The target is an ASCH domain-containing protein.

Target sequence: MAKKTKEAKNELYLVLTKEWFDKILSGEKKEEYRDFTDFYITRLGVIDKEGDLVDTKKYDTIRFQLGYAPEAPKMIVKCEDVIIEHDEDAGDVLTSENCNFVIVLGEILEKINC

Starting minibinder sequence: RRRRRKLAKFEHRGNTFLLRVDREGNLLFMDQRIGDRHLPVAPSELSPAARAGLDEFLREIRARYAAERAAPASR

Structure prediction before any mutation:
Amino acid sequence: MAKKTKEAKNELYLVLTKEWFDKILSGEKKEEYRDFTDFYITRLGVIDKEGDLVDTKKYDTIRFQLGYAPEAPKMIVKCEDVIIEHDEDAGDVLTSENCNFVIVLGEILEKINC
Amino acid sequence: RRRRRKLAKFEHRGNTFLLRVDREGNLLFMDQRIGDRHLPVAPSELSPAARAGLDEFLREIRARYAAERAAPASR
């Protein structure tokens, strides 16, 4: 394997409503949440060749976009971790009803059209 | 109340175990995967060899997580 000796930036892209975008931009909101659905398991989880969910993805940054308009405001935020929250009282099997993803946010690295 | 955890996979002599650990790498829950099924298994149900392998794996996991936490903040 050659190489990947150069720093590769893994970036997650998420679109937010104004309320949540503004809270991250101000520093008030330091975590972002996503439902434990097949869509997000694919984007945030590591599924190995046997189909097992064995880790969460190691993103370097998240690109947050405010809505879908042309030239929408965006910010690039450090991704500190992706973890799972699970309600043990609701059962041991991970389901969309008893767990969710947490994206732990670091510093804002870049702002675009903000 | 939801509690935070990370995931890992431990294999021993062809048997596959799916782990839920805390952010420090301590074991919270373990399934054995058998075909398409997942069967909860306690560490005490493992053979001595499998238990020793699990303990070594968890030490490696804890060391990895600690190293990740100690990495310099790069901005």
């Amino acid at each position: 394997m050659a190489k990947k000796t150069k720093e590769a930036k893994n970036e997650l892209y998420l679109v937010l409503t104004k309320e949540w975008f503004d809270k991250i931009l101000s520093g008030e909101k330091k975590e972002e949440y996503r439902d434990f659905t097949d869509f997000y398991i694919t984007r945030l989880g590591v599924i190995d060749k046997e189909g097992d969910l064995v880790d969460t993805k190691k993103y370097d940054t998240i690109r947050f976009q405010l809505g879908y308009a042309p030239e929408a405001p965006k910010m690039i935020v450090k991704c500190e971790d992706v973890i799972i929250e699970h309600d043990e009282d609701a059962g041991d099997v991970l389901t969309s009803e008893n767990c969710n993803f947490v994206i732990v946010l670091g510093e804002i690295l870049e702002k675009i059209n903000c | 109340r939801r509690r935070r955890r990370k995931l890992a996979k431990f294999e021993h002599r062809g048997n596959t175990f799916l782990l839920r650990v805390d952010r420090e790498g301590n074991l919270l829950f373990m399934d054995q995967r058998i075909g398409d099924r997942h069967l909860p298994v306690a560490p005490s149900e493992l053979s001595p060899a499998a238990r020793a392998g699990l303990d070594e794996f968890l030490r490696e996991i804890r060391a990895r997580y600690a190293a990740e936490r100690a990495a310099p903040a790069s901005r």

All structures and binding effects here are predicted by computation, not measured.

## Trial 1: K9F/R20T

Could you tell whether K9F/R20T improves the binder's affinity? No, predicted affinity is steady, and the starting design stays.

On the binder's first strand, F9 keeps K9's contact with target V54 but gives up salt bridges to D48, E50 and D52. Binder T20 loses the arginine's contacts with target D92 and L94. New bonds from binder R33 and H38 to target D48 and D52 may compensate.

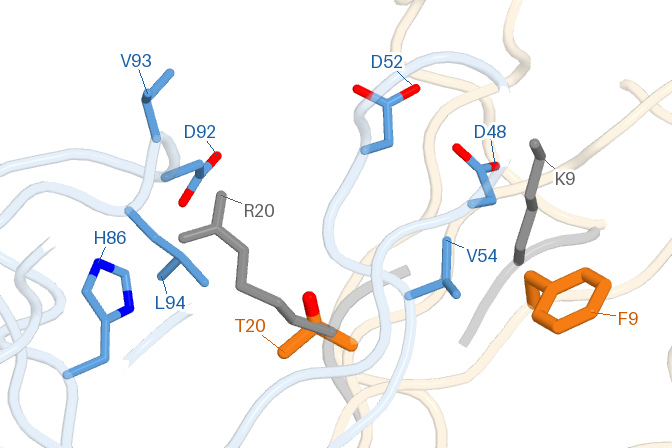
K9F/R20T is shown with old side chains gray, new ones orange, and target residues including D48, D52, V54, D92 and L94 blue. Here and below, any dashes link polar atoms that lie close in one sampled model; the text goes by what most predictions agree on, which may be fewer bonds.

## Trial 2: R4P/L7F

Does R4P/L7F raise binding? It doesn't; it lowers predicted binding and is dropped.

Binder R4 forms salt bridges with target E31 and E85 and lies against I83 and V102, whereas P4 only grazes I83 and I84. Binder F7 keeps the leucine's hydrophobic contacts and adds target L94, and the binder shifts. Proline, uncharged and poorly suited to strands, is the likelier cause, though neither change is tested alone.

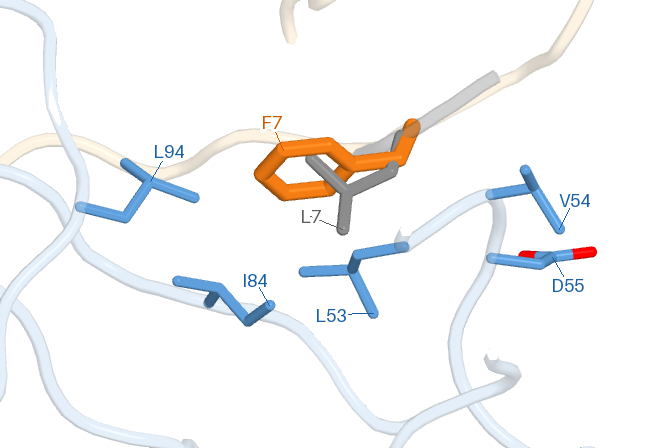
L7F is shown with target L53, V54, D55, I84 and L94.

## Trial 3: A8I/R33S

Is this binder improved by A8I/R33S? It appears not; predicted binding worsens greatly, and the pair is set aside.

Beforehand, binder A8 just brushes target V54, and binder R33 forms salt bridges with target E50 and D52. The variant cannot be placed reliably, so its contacts are unknown. Crowding by isoleucine and loss of charge pairing are both possible causes.

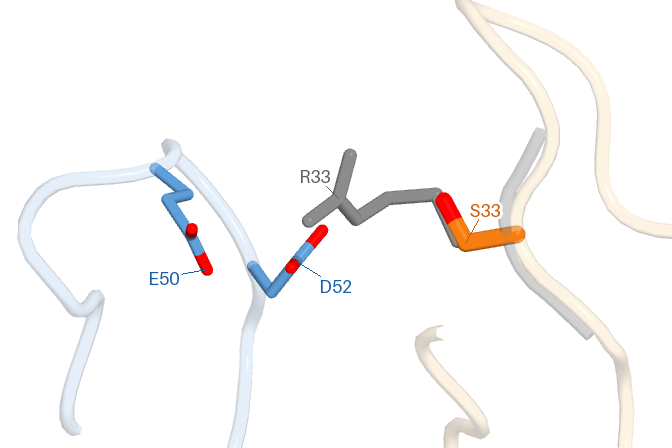
R33S is shown with target E50 and D52, the variant overlaid on the earlier design's pose.

## Trial 4: L18F/P72R

Is L18F/P72R affinity-enhancing, affinity-reducing or neutral? It is predicted to be affinity-enhancing, and becomes the best design so far.

Binder F18 rests against target D52, as leucine does. In the binder's helix, P72 has no lasting contact, but R72 lies against target E80 and forms hydrogen bonds with E80's backbone and with K78. This added foothold may explain the gain, although the two changes cannot be separated.

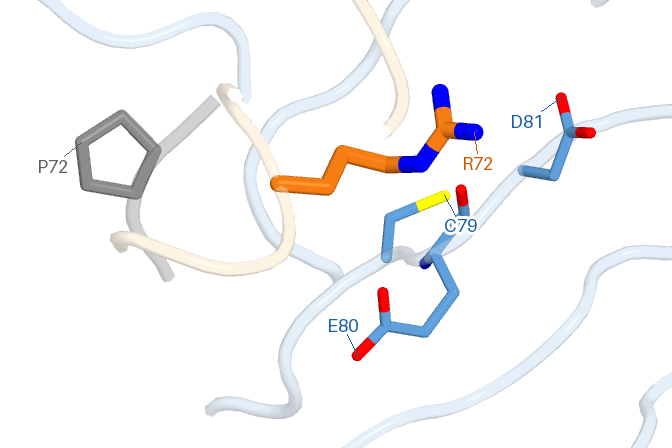
P72R is shown with target C79, E80 and D81, the old binder overlaid on the new pose.

## Trial 5: R5I

Does the R5I variant still hold onto the target as well as before? Yes, and far better in the prediction, so R5I is carried forward.

Both binder residues pair backbones with target I84 and lean against it. Isoleucine favors strands and plausibly suits this hydrophobic neighbor better. Elsewhere, binder A8 gains a backbone hydrogen bond with target V54, binder F18 also reaches V54, and binder R2 trades contacts at target residues 97–99 for a bond to E85's backbone.

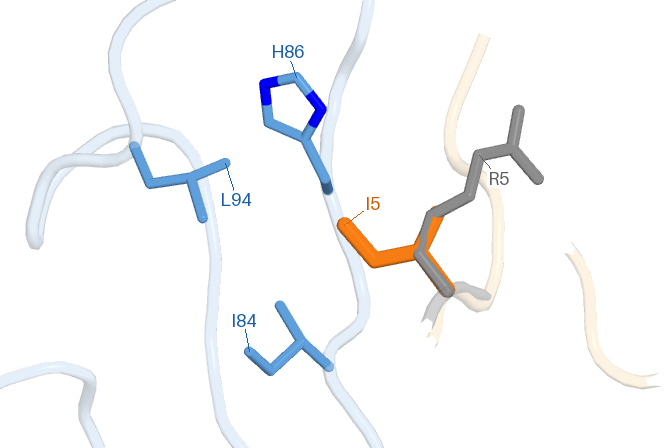
R5I is shown with target I84, H86 and L94.

## Trial 6: F29W/R75M

Can you tell whether F29W/R75M improves affinity? No, computed affinity is steady, and neither change is kept.

Binder W29 sits against target D92 just as phenylalanine does. Binder M75 touches target K78, losing the arginine's salt bridge to E80 but also its repulsion from K78. Those effects may cancel.

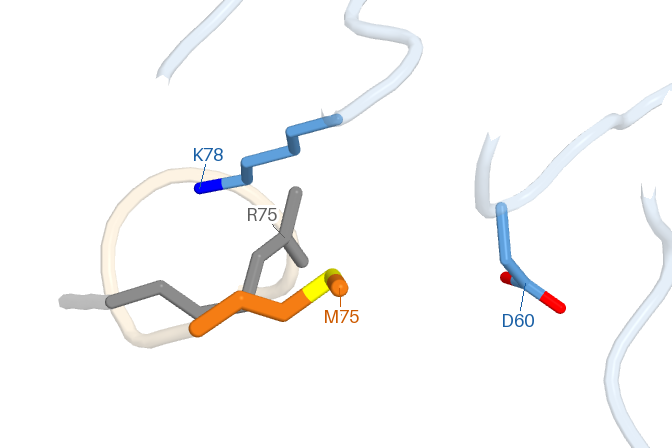
R75M is shown with target D60 and K78, the old binder overlaid on the new pose.

## Trial 7: R3H

Would you say R3H raises binding? It doesn't; it lowers modelled binding, so the binder keeps R3.

The backbone hydrogen bond to target H86 survives, but the salt bridge with target E88 becomes an ordinary hydrogen bond. Histidine is shorter and mostly neutral, which suggests that a long, positive side chain matters here.

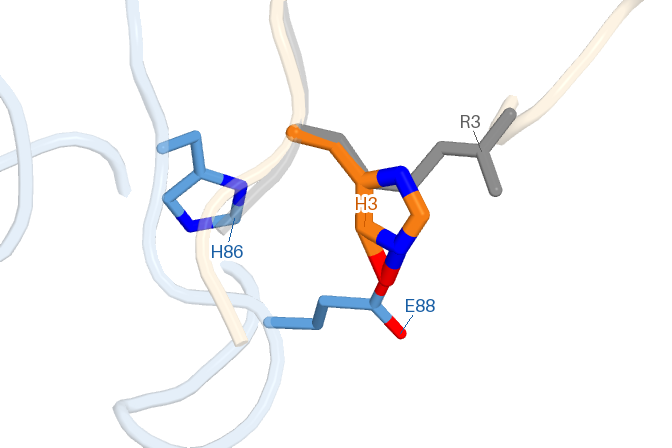
R3H is shown with target H86 and E88.

## Trial 8: R3H/R20A

Is the binder improved by R3H/R20A? It appears not; predicted binding worsens, and both changes are dropped.

Binder H3 again lacks the salt bridge to target E88. Binder A20 loses the arginine's hydrogen bond to the target's D92 backbone and its contact with L94. Since R3H is unfavorable alone, the cost of R20A is unclear.

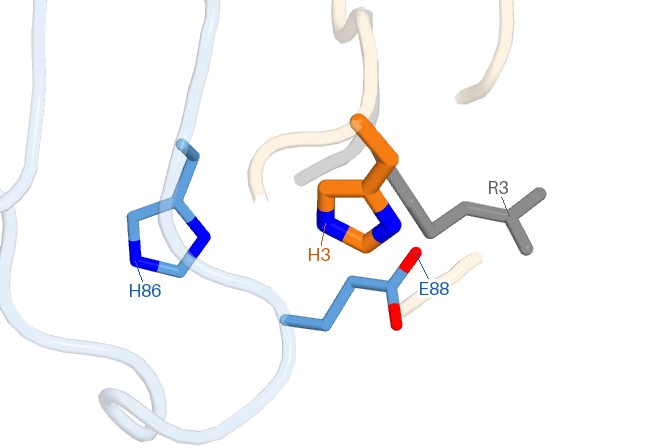
R3H is shown beside target H86 and E88.

## Trial 9: R1Y/R20L

Would you classify R1Y/R20L as affinity-enhancing, affinity-reducing or neutral? It is affinity-reducing in the prediction and is not kept.

Binder Y1 retains a backbone bond to target E88 but loses those to D87 and D89. Binder L20 touches target D92, but its side chain cannot donate the arginine's hydrogen bond. Binder A8 and F18 also lose their hold on target V54. Any of these losses could contribute.

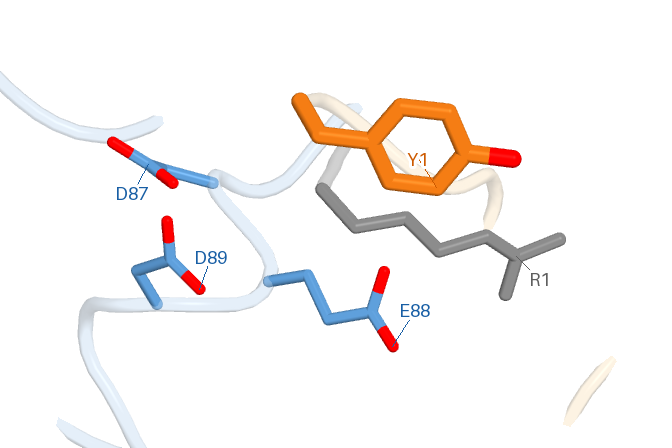
R1Y is shown with target D87, E88 and D89.

## Trial 10: I5Y

Does the I5Y variant hold onto the target as well as before? Yes, it is predicted to hold just as well, and the binder keeps I5.

Tyrosine preserves the contacts with target I84 and adds a hydrogen bond to H86. Binder K9 gains salt bridges, while binder A8 loses its backbone bond to target V54, perhaps an even trade. Position 5 seems to suit either uncharged, strand-favoring residue.

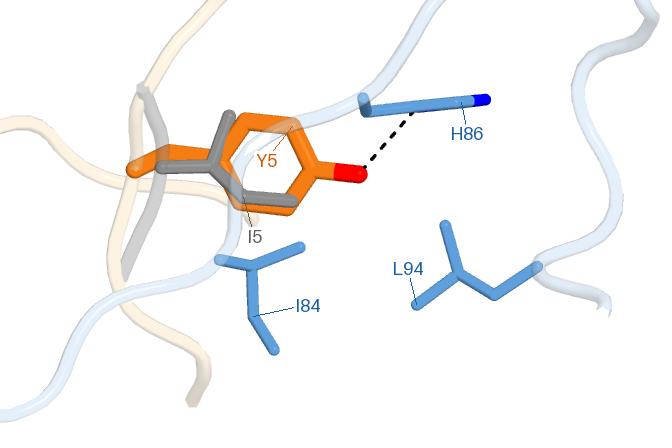
I5Y is shown with target I84, H86 and L94.

## Trial 11: K6H

Could you say whether K6H improves affinity? No, predicted affinity is steady, and the lysine stays.

Binder H6 still touches target I83 and replaces a salt bridge to D81 with a hydrogen bond. It also removes a positive charge near target K58, which may offset the weaker attraction.

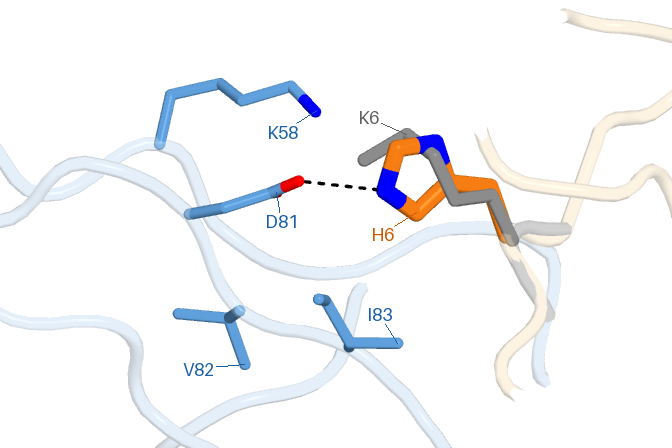
K6H is shown with target K58, D81, V82 and I83.

## Trial 12: R1P

Does R1P raise binding? It doesn't; computed binding is flat, and the change is left out.

Binder R1 bonds through its backbone to target D87, E88 and D89, while P1 merely skims that stretch. Binder R3 also loses its salt bridge to target E88, but binder R2 regains contacts with target E97, N98 and C99, possibly making up the difference.

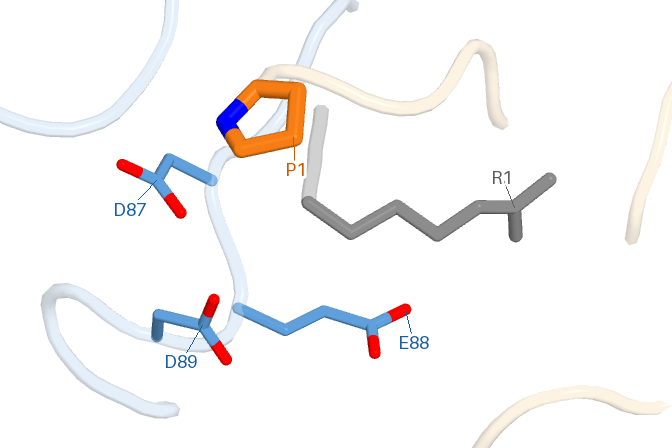
R1P is shown with target D87, E88 and D89.

## Trial 13: R23W/R33Q

Is this binder improved by R23W/R33Q? It appears not; modelled binding worsens, and the pair is dropped.

Binder W23 keeps contact with target I83 and adds D81. Binder R33 has salt bridges to target D48, E50 and D52, whereas neutral Q33 scarcely reaches D52. Losing charge at this acidic loop is a plausible cause, though the bulky tryptophan may contribute.

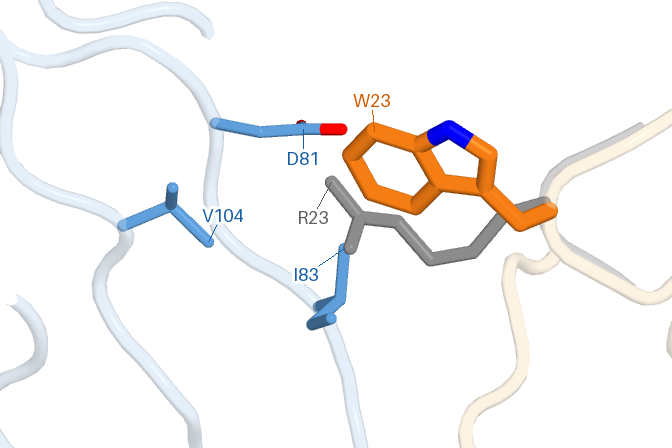
R23W is shown with target D81, I83 and V104.

## Trial 14: F18V/H38N

Is F18V/H38N affinity-enhancing, affinity-reducing or neutral? It is predicted to be strongly affinity-reducing, and the best design so far stands.

Binder F18 and H38 both press against target D52. With the smaller residues that packing disappears: V18 touches only target V54, and N38 keeps only a hydrogen bond to D52. Binder A8 also loses its backbone bond to V54. A looser fit here may explain the drop, with either change potentially responsible.

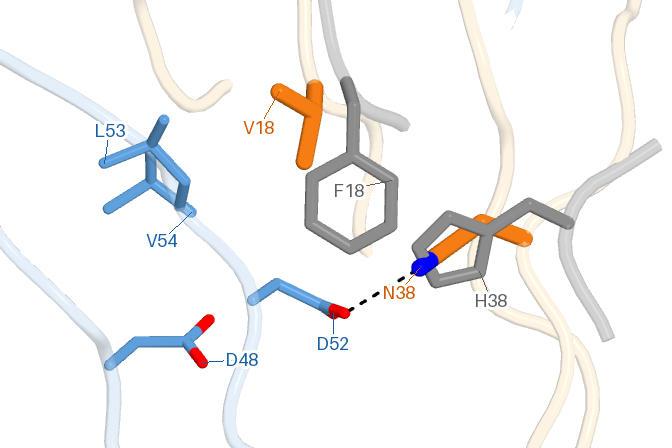
F18V/H38N is shown with target D48, D52, L53 and V54.

## Trial 15: F18L/R23L

Does the F18L/R23L variant still hold on as well as before? Yes, and even better by prediction, making it the best design so far.

Binder position 18 returns to leucine, keeping contact with target D52 but not V54. Binder L23 rests on target I83, as arginine does, and may suit that hydrophobic side chain better. Contacts at the binder's first three residues also rearrange. The contacts do not clearly explain the gain, and neither change is isolated.

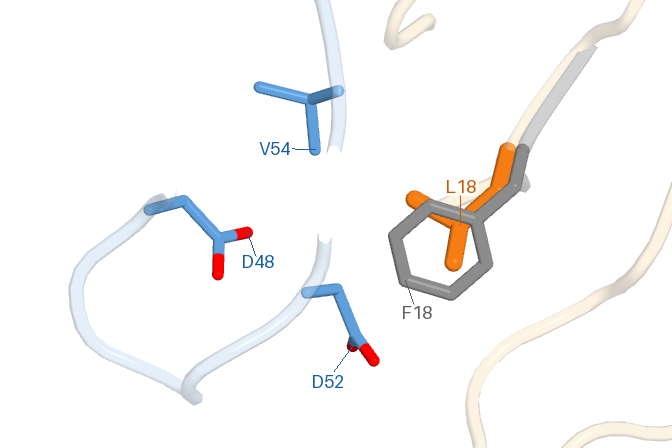
F18L is shown with target D48, D52 and V54.

## Trial 16: R1N

Can you tell whether R1N improves affinity? No, modelled affinity is steady, and the arginine stays.

Binder R1 now only grazes target H86, D87 and E88, and N1 similarly brushes H86 and D87. There seems to be little here to lose.

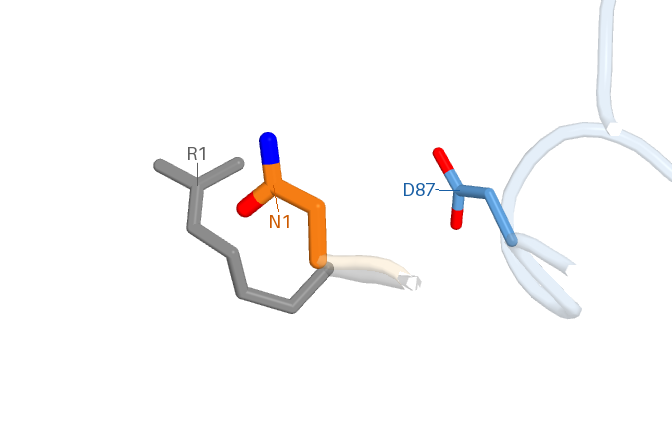
R1N is shown with target D87.

## Trial 17: K9R

Would you say K9R raises binding? It doesn't; predicted binding is flat, so the binder keeps K9.

Both side chains form a salt bridge with target D48 and lie against V54. Each carries a positive charge on a long, flexible chain, which probably makes them interchangeable here.

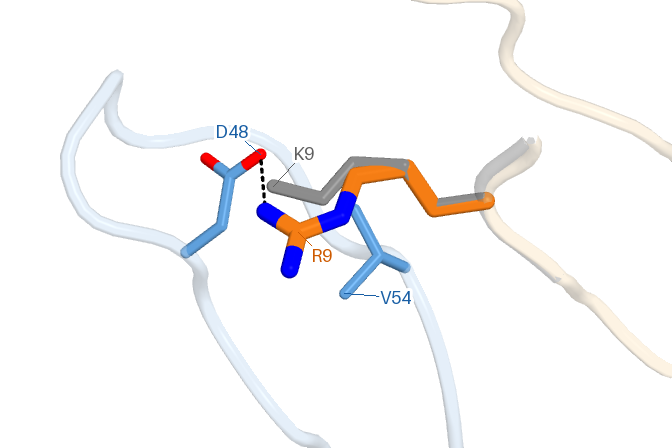
K9R is shown with target D48 and V54.

## Trial 18: K9H/L18P

Is the binder improved by K9H/L18P? It appears not; predicted binding worsens greatly, and neither change is kept.

Binder H9 loses the salt bridge to target D48 and hardly meets V54, while binder P18 loses contact with target D52. Proline may also disrupt the binder's second strand. Since K9F/R20T tolerates losing the lysine, proline is the likelier cause, though this remains an inference.

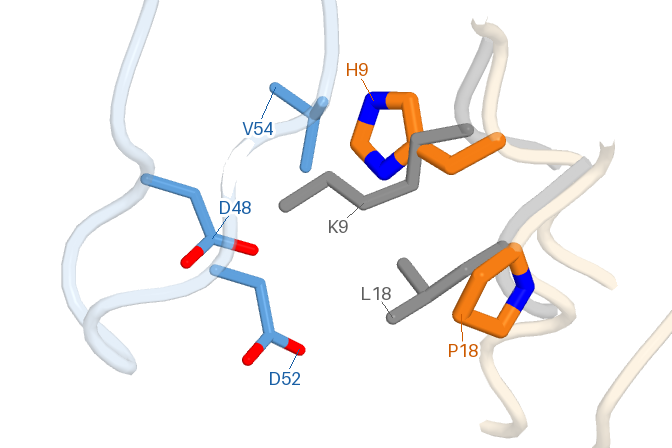
K9H/L18P is shown with target D48, D52 and V54.

## What this target wants

The best design overall comes from trial 15 and differs from the start by R5I/R23L/P72R. It is predicted to bind far better than the start, with a confidently modelled interface.

Final sequence: RRRRIKLAKFEHRGNTFLLRVDLEGNLLFMDQRIGDRHLPVAPSELSPAARAGLDEFLREIRARYAAERAARASR

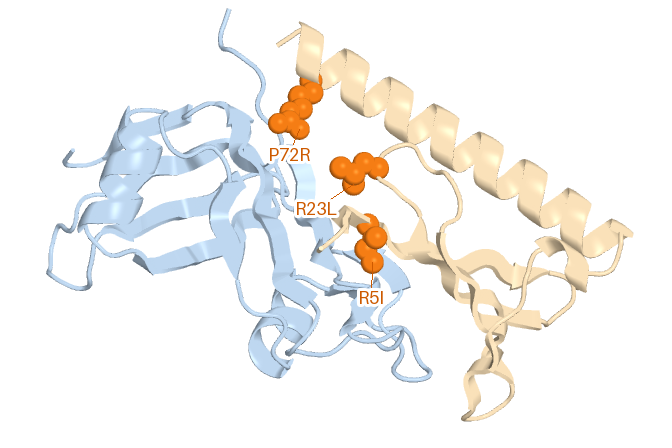
The final complex is shown with the target pale blue, the binder pale orange, and side chains that differ from the start as orange spheres.

The predictions favor a first binder strand that pairs its backbone with the target, joining binder positions 3, 5 and 8 to target H86, I84 and V54. Hydrophobic side chains accompany this pairing: isoleucine or tyrosine at binder position 5 against target I84, and binder L7 among target L53, V54, I84 and L94. Binder L23 against target I83 also appears favorable, on the evidence of a paired change.

Around these, the predictions favor positive side chains facing the target's acids: binder R3 at target E88, R4 at E31 and E85, R33 at the D48–D52 loop, and probably R72 at E80. Of these, only R3 is tested alone. Leucine or phenylalanine at binder position 18, together with H38, maintains packing against target D52. Binder positions 1, 6, 9, 29 and 75 each tolerate some substitution without predicted gain.

The predictions argue against histidine at binder position 3. On the less certain evidence of paired changes, they also discourage proline within the strands, extra bulk at position 8, loss of charge at 4 or 33, and shrinking 18 and 38 together.